Student: The target is a response regulator from Verrucomicrobiota, possibly just one domain of it: MALQAGFVWDARVNHLPVIAILDDEPKLRKALRRLLVAHGFAVVTFEHGDDLILALSAQPLDCLLLDLHMESTNGFDVLEAIAARGITTPVVVITGHGEPDIASRVMAMGASSYLNKPVDESSLLAAIGEAIGTRSSSWKPPL

The starting binder is an antibody Fv: VH: QVQLVQSGAEVKKPGSSVKVSCKASGYDFDDYSMHWVRQAPGQGLEWMGWINIENGITQYNEKFKGRVTITADKSTSTAYMELSSLRSEDTAVYYCARDSKRDSYWGQGTTVTVSS VL: DIQMTQSPSSLSASVGDRVTITCKASQNVLSFLAWYQQKPGKAPKSLISSASNLQSGVPSRFSGSGSGTDFTLTISSLQPEDFATYFCQQRSVAPFTFGQGTKVEIK

A model of the two together, with the target as the first chain:
């Protein structure tokens, strides 16, 4: 059974935090992967939530970037599944549609933070670092 | 156009292994996961496992624990499923499927017959 | 493993009929549920993902509903090409188990 999650094992040996990205657009997944790899993260990407939930059940991840589309119910189901299963992976939600009740909804469902597109590099990296750091310290300030 | 083309039918003896291939074309192979599903004669569908092509993460149905291995070769855009220690109840049609939120594509199926 | 139970196991219907197939999960699968159509000698074809999301190229007469443990596939006006076997699949917890299938036949 040695290396079913070989990339996750390699990242743990190399002391890199592992960031999961859920986004159904290949170009956006590749762009986010490139950015995060350049800043010292190991990255795994998923096209839809079924596969992400499968991976979360098999191995720990340090943070999830959830690129939430207005018409996607799969992203909200991912948040619900994480909460229902007691998974402690912090979630940073990003969306291109800044409706006010979406932010309240994802935070109530347990998201660590919520970012509207366009998200600049420093804001995204800060949100990820804060999410990972809060999990390590077991303290999270209010938004 | 997206296509998944599987290797041809196989006849195997009990105790041997089979490796079914699934060659993808018409899209960037690394962008999507691949699932494997089988169907025994007169039976329903059975999920065998999947692979995330980009990073090599796999997960298998525990029913097949130790007997199934799913791999991919990015250079040939080909996924593989290997089933070892074959038994007569492994006689089935084996399918690969590319999973997507809006689009799903299945290979044509590979018939594996296990007989003495 | 999550058991998926379809009802009915088979049905006979005429062209133009409204057809309803149900799928019950042994535990909560949220909306992680897919529907498939399979004709004899062919690979399955995906119809619905995430309980209600119609797949590309699937006619609008197909719809899916439900969440949690109880799910429904509806064909609003059955067409000759819809005579097939239909499967649900939960995709919440590995292994991703299928229902036993529902065969839709010409009356």
């Amino acid at each position: 059974m040695a290396l079913q999650a070989g990339f996750v094992w390699d990242a743990r040996v190399n002391h890199l935090p592992v960031i999961a990205i859920l986004d159904d657009e290949p170009k956006l997944r590749k762009a986010l992967r490139r950015l995060l790899v350049a800043h010292g993260f190991a990255v795994v990407t998923f096209e839809h939530g079924d596969d992400l939930i499968l991976a979360l059940s098999a191995q720990p991840l340090d943070c999830l970037l959830l690129d939430l589309h207005m018409e996607s119910t799969n992203g909200f189901d991912v948040l619900e599944a994480i909460a229902a299963r007691g998974i402690t992976t912090p979630v940073v939600v990003i969306t291109g549609h800044g409706e006010p009740d979406i932010a309240s909804r994802v935070m109530a469902m347990g998201a660590s933070s919520y970012l509207n597109k366009p998200v600049d590099e420093s804001s995204l990296l800060a949100a990820i670092g804060e999410a990972i750091g809060t999990r390590s310290s077991s303290w999270k300030p209010p938004l | 156009q997206v296509q998944l083309v599987q290797s041809g039918a196989e006849v195997k003896k009990p105790g041997s292994s089979v490796k079914v291939s699934c060659k993808a074309s018409g899209y960037d192979f690394d962008d999507y996961s691949m699932h494997w599903v089988r169907q025994a004669p007169g039976q329903g569908l059975e999920w065998m496992g999947w692979i995330n092509i980009e990073n090599g993460i796999t997960q298998y149905n525990e029913k097949f624990k130790g007997r199934v291995t799913i791999t991919a070769d990015k250079s040939t855009s080909t996924a593989y499923m290997e089933l070892s220690s074959l038994r007569s109840e492994d006689t089935a049609v084996y399918y690969c499927a590319r999973d997507s939120k809006r689009d799903s594509y299945w290979g044509q199926g590979t018939t594996v017959t296990v007989s003495s | 493993d999550i058991q998926m139970t379809q009802s009915p196991s088979s049905l006979s219907a005429s062209v133009g009929d409204r057809v309803t197939i149900t799928c019950k999960a042994s535990q909560n699968v949220l909306s992680f549920l897919a529907w498939y159509q399979q004709k004899p000698g062919k690979a399955p074809k995906s119809l619905i993902s995430s309980a209600s999301n119609l797949q590309s190229g699937v006619p609008s007469r197909f719809s899916g509903s439900g969440s949690g443990t109880d799910f429904t596939l509806t064909i609003s006006s059955l067409q000759p090409e819809d005579f097939a076997t239909y499967f649900c699949q939960q995709r919440s917890v590995a292994p991703f188990t299928f229902g036993q299938g529902t065969k839709v036949e010409i009356k």

Where do they meet?

Tutor: On a mostly helical surface. Acidic Glu47, Asp50, Asp51 and Asp77 lie among nonpolar Ile53, Leu54, Ala58 and Ala81, with a strand around Thr45 and basic Arg29, Lys30, Arg33 and Arg85 nearby. Binder residues carry H: or L: and are numbered sequentially along each chain; target residues have no prefix. Every structure and outcome here is computed, not measured.

Student: H:Asn52, in CDR-H2, hydrogen-bonds to the Thr45 backbone. Does H:Asn52→Trp leave predicted binding intact?

Tutor: No, it impairs it. Trp packs against Thr45 and Phe46, but the hydrogen bond goes, as does H:Glu54's bond to that backbone. The bulky ring probably disturbs the polar fit along the strand.

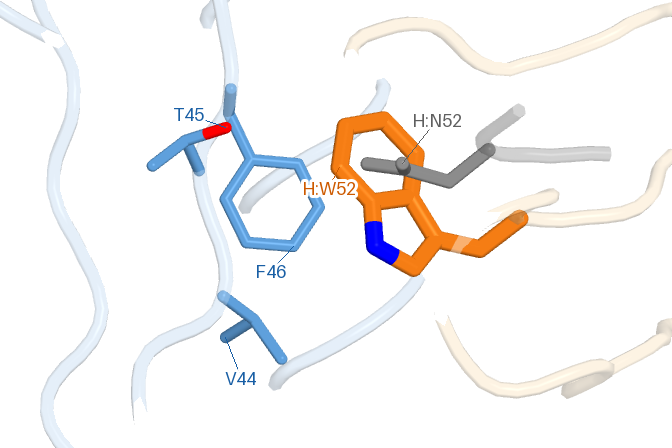
H:Asn52→Trp near Thr45 and Phe46, with the old side chain gray, the new one orange and target residues blue. Throughout, dashed lines are the polar contacts of just the one model drawn; a bond that most other predictions lack is treated as absent in the text.

Student: L:Ser92, in CDR-L3, hydrogen-bonds to Arg85 through both backbone and side chain. How does L:Ser92→Trp alter recognition?

Tutor: Predicted recognition worsens. Trp keeps the backbone bond and lies against Ala81 and Arg85, while H:Lys101 loses its salt bridge to Asp24. So large a ring may shift the binder's seating.

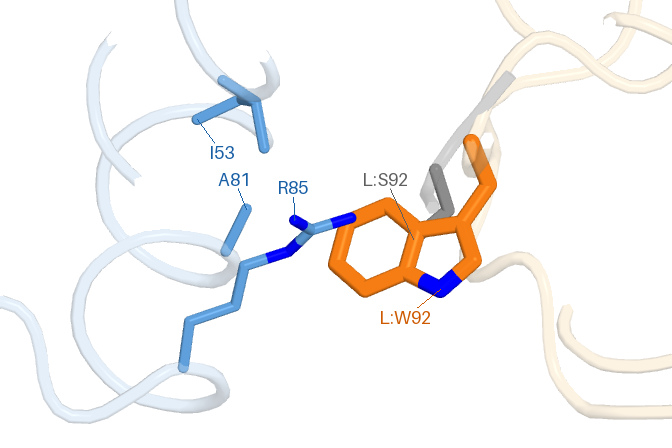
L:Ser92→Trp with Ile53, Ala81 and Arg85.

Student: H:Asn55 grazes the strand, H:Gln59 rests on Leu54, and L:Phe32, in CDR-L1, contacts Asp50, Ile53, Asp77, Val78 and Ala81. Would H:Asn55→Tyr, H:Gln59→Phe and L:Phe32→Ala together be worth keeping?

Tutor: No, predicted binding declines. Tyr hydrogen-bonds to the Val43 backbone and the new Phe covers Leu54 and Ala58, but Ala only brushes Asp50. I suspect the lost light-chain ring, though this design cannot separate the three.

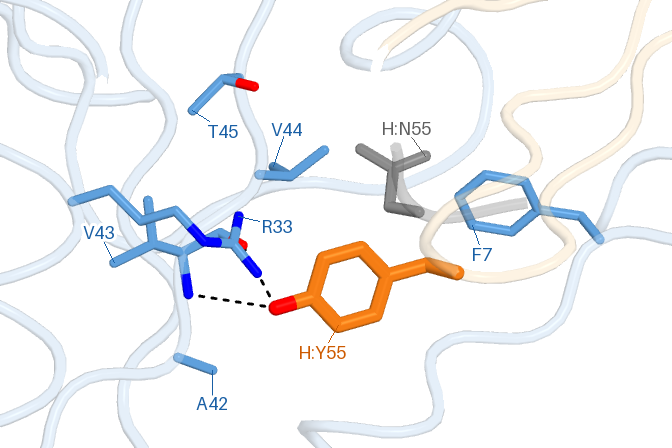
H:Asn55→Tyr near Val43, Val44 and Thr45.

Student: H:Ser100, in CDR-H3, hardly reaches Glu47 and His48, and L:Leu30 sits against Glu80 and Ala81. After H:Ser100→His and L:Leu30→Trp, how well does it bind?

Tutor: Probably less well than before. His hydrogen-bonds to Glu47, and Trp spreads from Asp77 to Ala84, bonding to Glu80. These added contacts leave the decline unexplained.

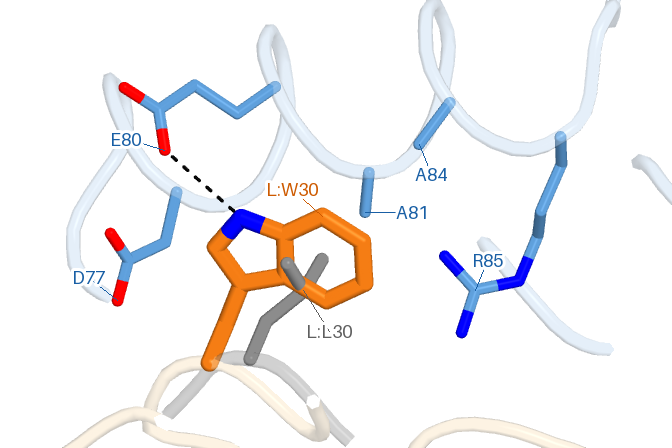
L:Leu30→Trp with Asp77, Glu80, Ala81 and Ala84.

Student: In CDR-H2, H:Gly56 has no steady contact, and H:Ile57 skims Val44 and the target's Gln59. Is H:Gly56→Asn with H:Ile57→Arg better, worse or a tie?

Tutor: Far worse in the prediction, which cannot place the binder reliably. The loop may need glycine's flexibility, or Arg may fit poorly, but there are no trustworthy contacts to judge by.

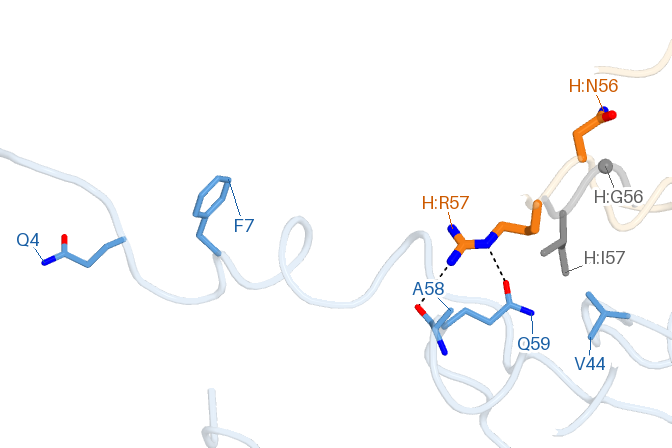
H:Gly56→Asn and H:Ile57→Arg with the target's Val44, Ala58 and Gln59.

Student: H:Asp99, in CDR-H3, only grazes Glu47 and His48. Does H:Asp99→Tyr leave binding intact?

Tutor: Yes, and it is predicted to improve it, so this design becomes the incumbent. Tyr packs against His48 and hydrogen-bonds to Asp50. It also removes a negative charge beside an acidic patch, which plausibly helps.

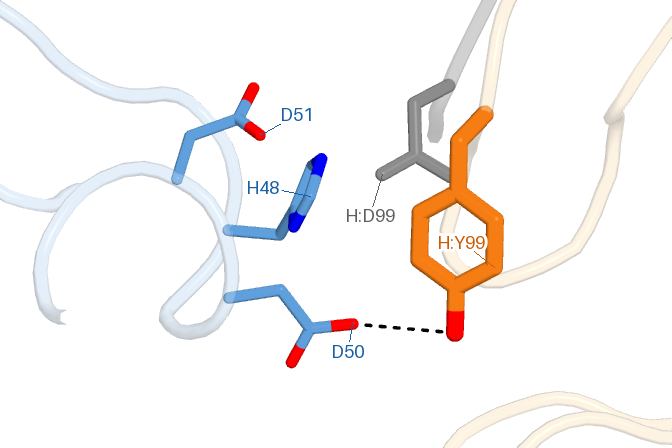
H:Asp99→Tyr with His48, Asp50 and Asp51.

Student: L:Ser31 hydrogen-bonds to Asp77, and L:Ala94, in CDR-L3, just reaches Leu54. How do L:Ser31→Thr and L:Ala94→Arg alter the incumbent's recognition?

Tutor: Modelled recognition worsens. Thr keeps the bond and adds packing, while Arg lies against Leu54. A charge on that nonpolar side chain could be costly, but neither mutation is isolated.

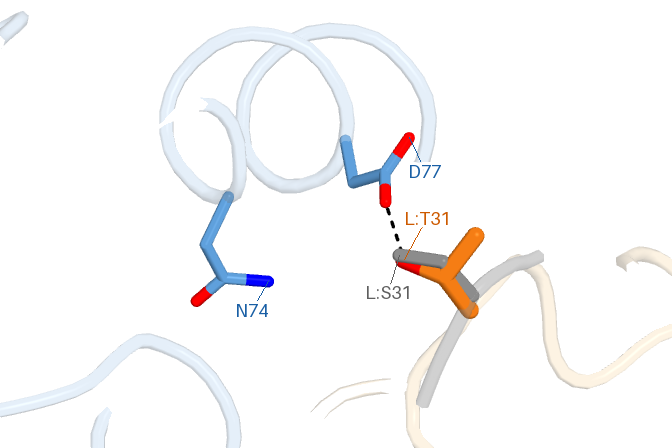
L:Ser31→Thr with Asn74 and Asp77.

Student: Starting again from H:Tyr99 on His48 and Asp50, and L:Ala94 near Leu54, would H:Tyr99→Leu with L:Ala94→Pro be worth keeping?

Tutor: Not especially; predicted binding barely changes, and the incumbent stays. Leu gives up Tyr's contacts and merely brushes Asp51, while Pro packs on Leu54. Perhaps Pro compensates, or perhaps much of Tyr's benefit came from removing Asp.

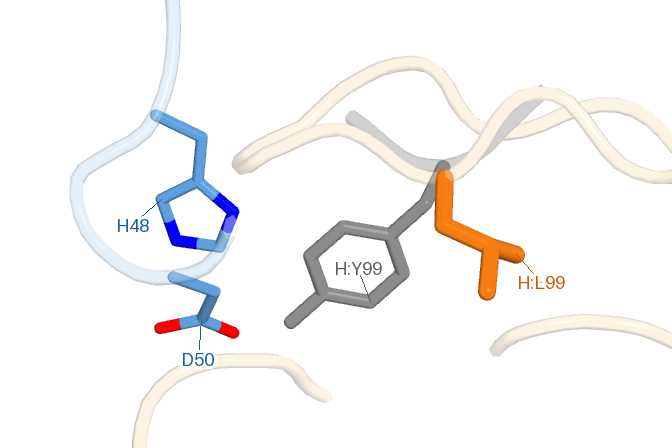
H:Tyr99→Leu with His48 and Asp50.

Student: H:Glu54 forms a salt bridge with Arg33 and hydrogen-bonds to Thr45, and L:Ser92 still has both bonds to Arg85. After H:Glu54→Gln and L:Ser92→Leu, how well does it bind?

Tutor: Probably better than before, and both mutations enter the incumbent. Gln gives up the salt bridge but bonds to Thr45's side chain and backbone and packs against Val44. Leu keeps only the backbone bond to Arg85, and L:Arg91 gains a salt bridge to Asp51. A neutral amide may suit the strand better, though the credit is shared.

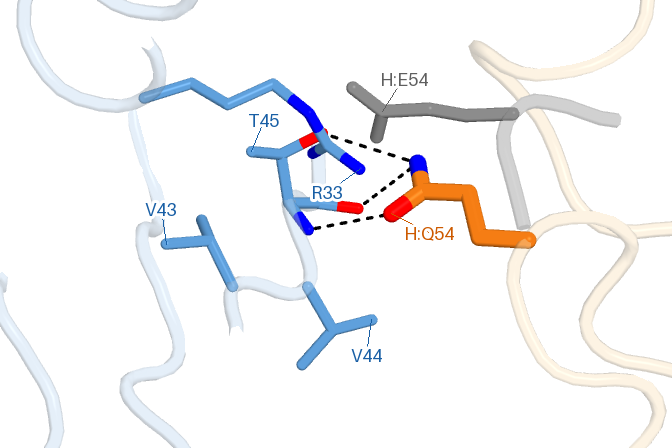
H:Glu54→Gln with Arg33, Val44 and Thr45.

Student: L:Phe32 spans Asp50, Ile53, Asp77, Val78 and Ala81. Is L:Phe32→Ser alone better, worse or a tie?

Tutor: Worse, by prediction. Ser scarcely reaches Asp50, and neighbouring L:Ser31 loses its bond to Asp77. This patch between helices seems to need a sizeable nonpolar group, which fits the earlier Ala result.

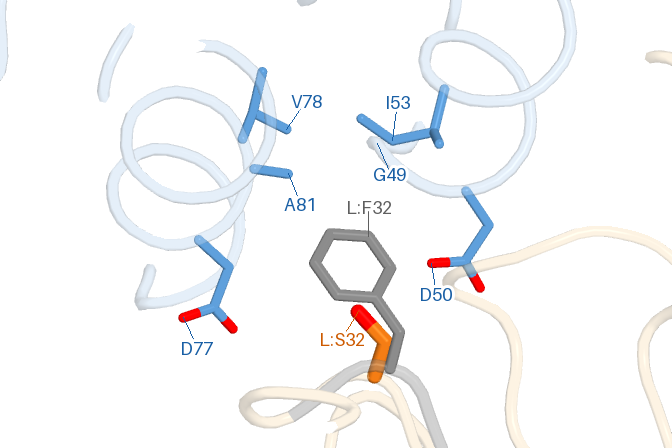
L:Phe32→Ser with Asp50, Ile53, Asp77, Val78 and Ala81.

Student: In the incumbent, H:Ser33 of CDR-H1 just touches Asp51, H:Gln59 skims Leu54 and Ala58, and L:Phe96 packs against Leu54. Do H:Ser33→Asn, H:Gln59→Leu and L:Phe96→Asn leave binding intact?

Tutor: Yes, and predicted binding improves, so all three are carried forward. H:Asn33 packs against Asp51 and H:Leu59 covers Leu54 and Ala58, while L:Asn96 nearly loses contact. H:Trp50 gains a bond to Asp51 and, like H:Ile57, reaches Ala58. Closer heavy-chain packing on this helix may explain it, but no single mutation can take the credit.

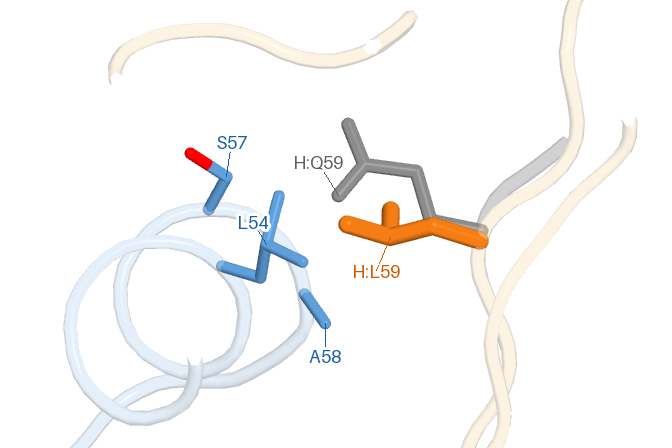
H:Gln59→Leu with Leu54, Ser57 and Ala58.

Student: H:Arg102, in CDR-H3, brushes Glu47, and L:Phe32 now contacts Asp50, Ile53, Asp77 and Ala81. How do H:Arg102→Gln and L:Phe32→Leu alter recognition?

Tutor: Predicted recognition is essentially unchanged, and neither is kept. Gln makes no steady contact, while Leu still packs against Ile53 and Asp77. Nonpolar bulk may matter more here than aromaticity.

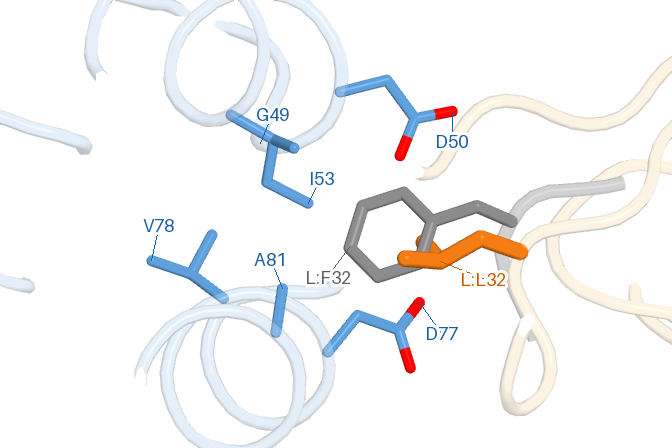
L:Phe32→Leu with Asp50, Ile53, Asp77 and Ala81.

Student: L:Ser31 now only grazes Asp77, and L:Leu92 holds Arg85 through its backbone. Would L:Ser31→Glu with L:Leu92→Ser be worth keeping?

Tutor: Not especially; computed binding barely moves, so the incumbent stands. Glu puts a like charge near Asp77, and Ser restores the side-chain bond to Arg85. The effects might cancel, or both might be small.

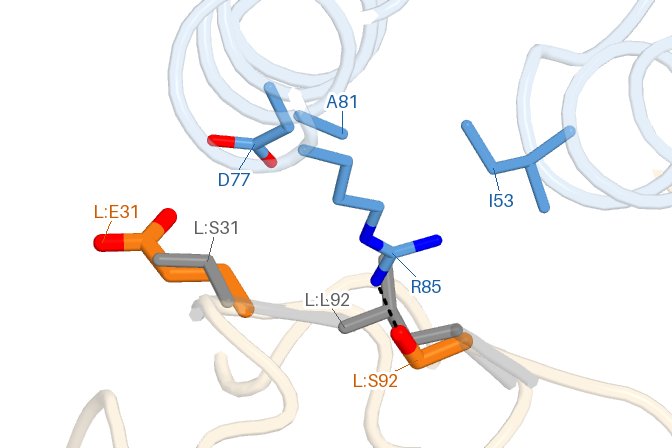
L:Ser31→Glu and L:Leu92→Ser with Asp77 and Arg85.

Student: H:Lys101, in CDR-H3, makes a salt bridge to Asp24 and a backbone bond to Glu47, and framework L:Ser49 just reaches His48. After H:Lys101→Ile and L:Ser49→Lys, how well does it bind?

Tutor: Probably about as well as before, so neither is adopted. Ile packs against Asp24, Glu47, His48 and Ser72, the new Lys meets His48, and H:Arg98 gains a salt bridge to Glu47. These contacts may offset the lost bonds.

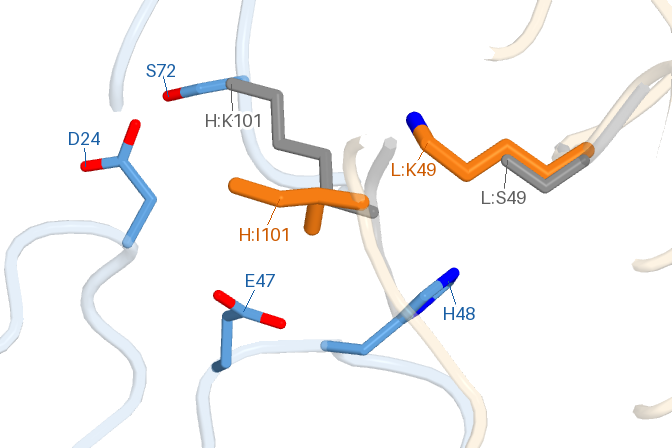
H:Lys101→Ile and L:Ser49→Lys with Asp24, Glu47, His48 and Ser72.

Student: Which design is best overall?

Tutor: The incumbent carrying H:Ser33→Asn, H:Glu54→Gln, H:Gln59→Leu, H:Asp99→Tyr, L:Ser92→Leu and L:Phe96→Asn. It is predicted to bind far better than the start, with a confidently modelled interface: VH: QVQLVQSGAEVKKPGSSVKVSCKASGYDFDDYNMHWVRQAPGQGLEWMGWINIQNGITLYNEKFKGRVTITADKSTSTAYMELSSLRSEDTAVYYCARYSKRDSYWGQGTTVTVSS VL: DIQMTQSPSSLSASVGDRVTITCKASQNVLSFLAWYQQKPGKAPKSLISSASNLQSGVPSRFSGSGSGTDFTLTISSLQPEDFATYFCQQRLVAPNTFGQGTKVEIK

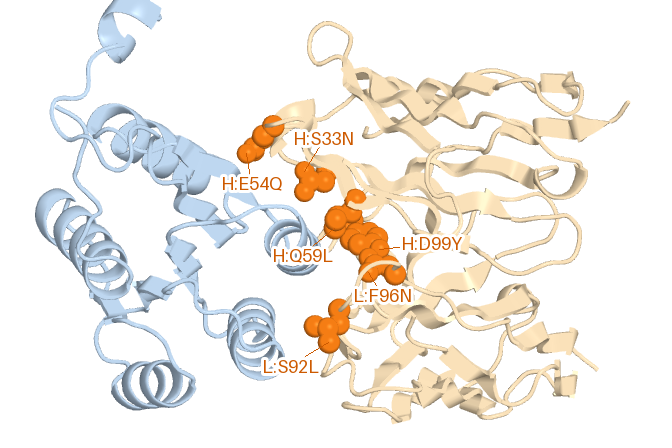
The final complex, with the target pale blue, the binder pale orange and side chains that differ from the start as orange spheres.

Student: So what does this target want from a binder?

Tutor: The predictions favor nonpolar cover in two places: Phe, or perhaps Leu, at L:32 over Ile53, and H:Trp50, H:Ile57 and H:Leu59 along the helix bearing Leu54 and Ala58. At Asp50 and Asp51 they favor an uncharged H:99, with Tyr the best supported, alongside H:Asn33, hydrogen bonds from H:His35 and H:Trp50, and a salt bridge from L:Arg91. The Thr45 strand appears to suit amides at H:52 and H:54.

At the edges, H:Asp28 and H:Asp31 pair with the basic Arg29 and Lys30 patch, though neither was varied. H:Lys101 pairs with Asp24 but looks replaceable, and L:92 holds Arg85 by its backbone with either Ser or Leu.

The predictions argue against a small residue at L:32, Trp at H:52 or L:92, and the combination of H:Asn56 and H:Arg57. They also warn against adding bulk simply to make more contacts.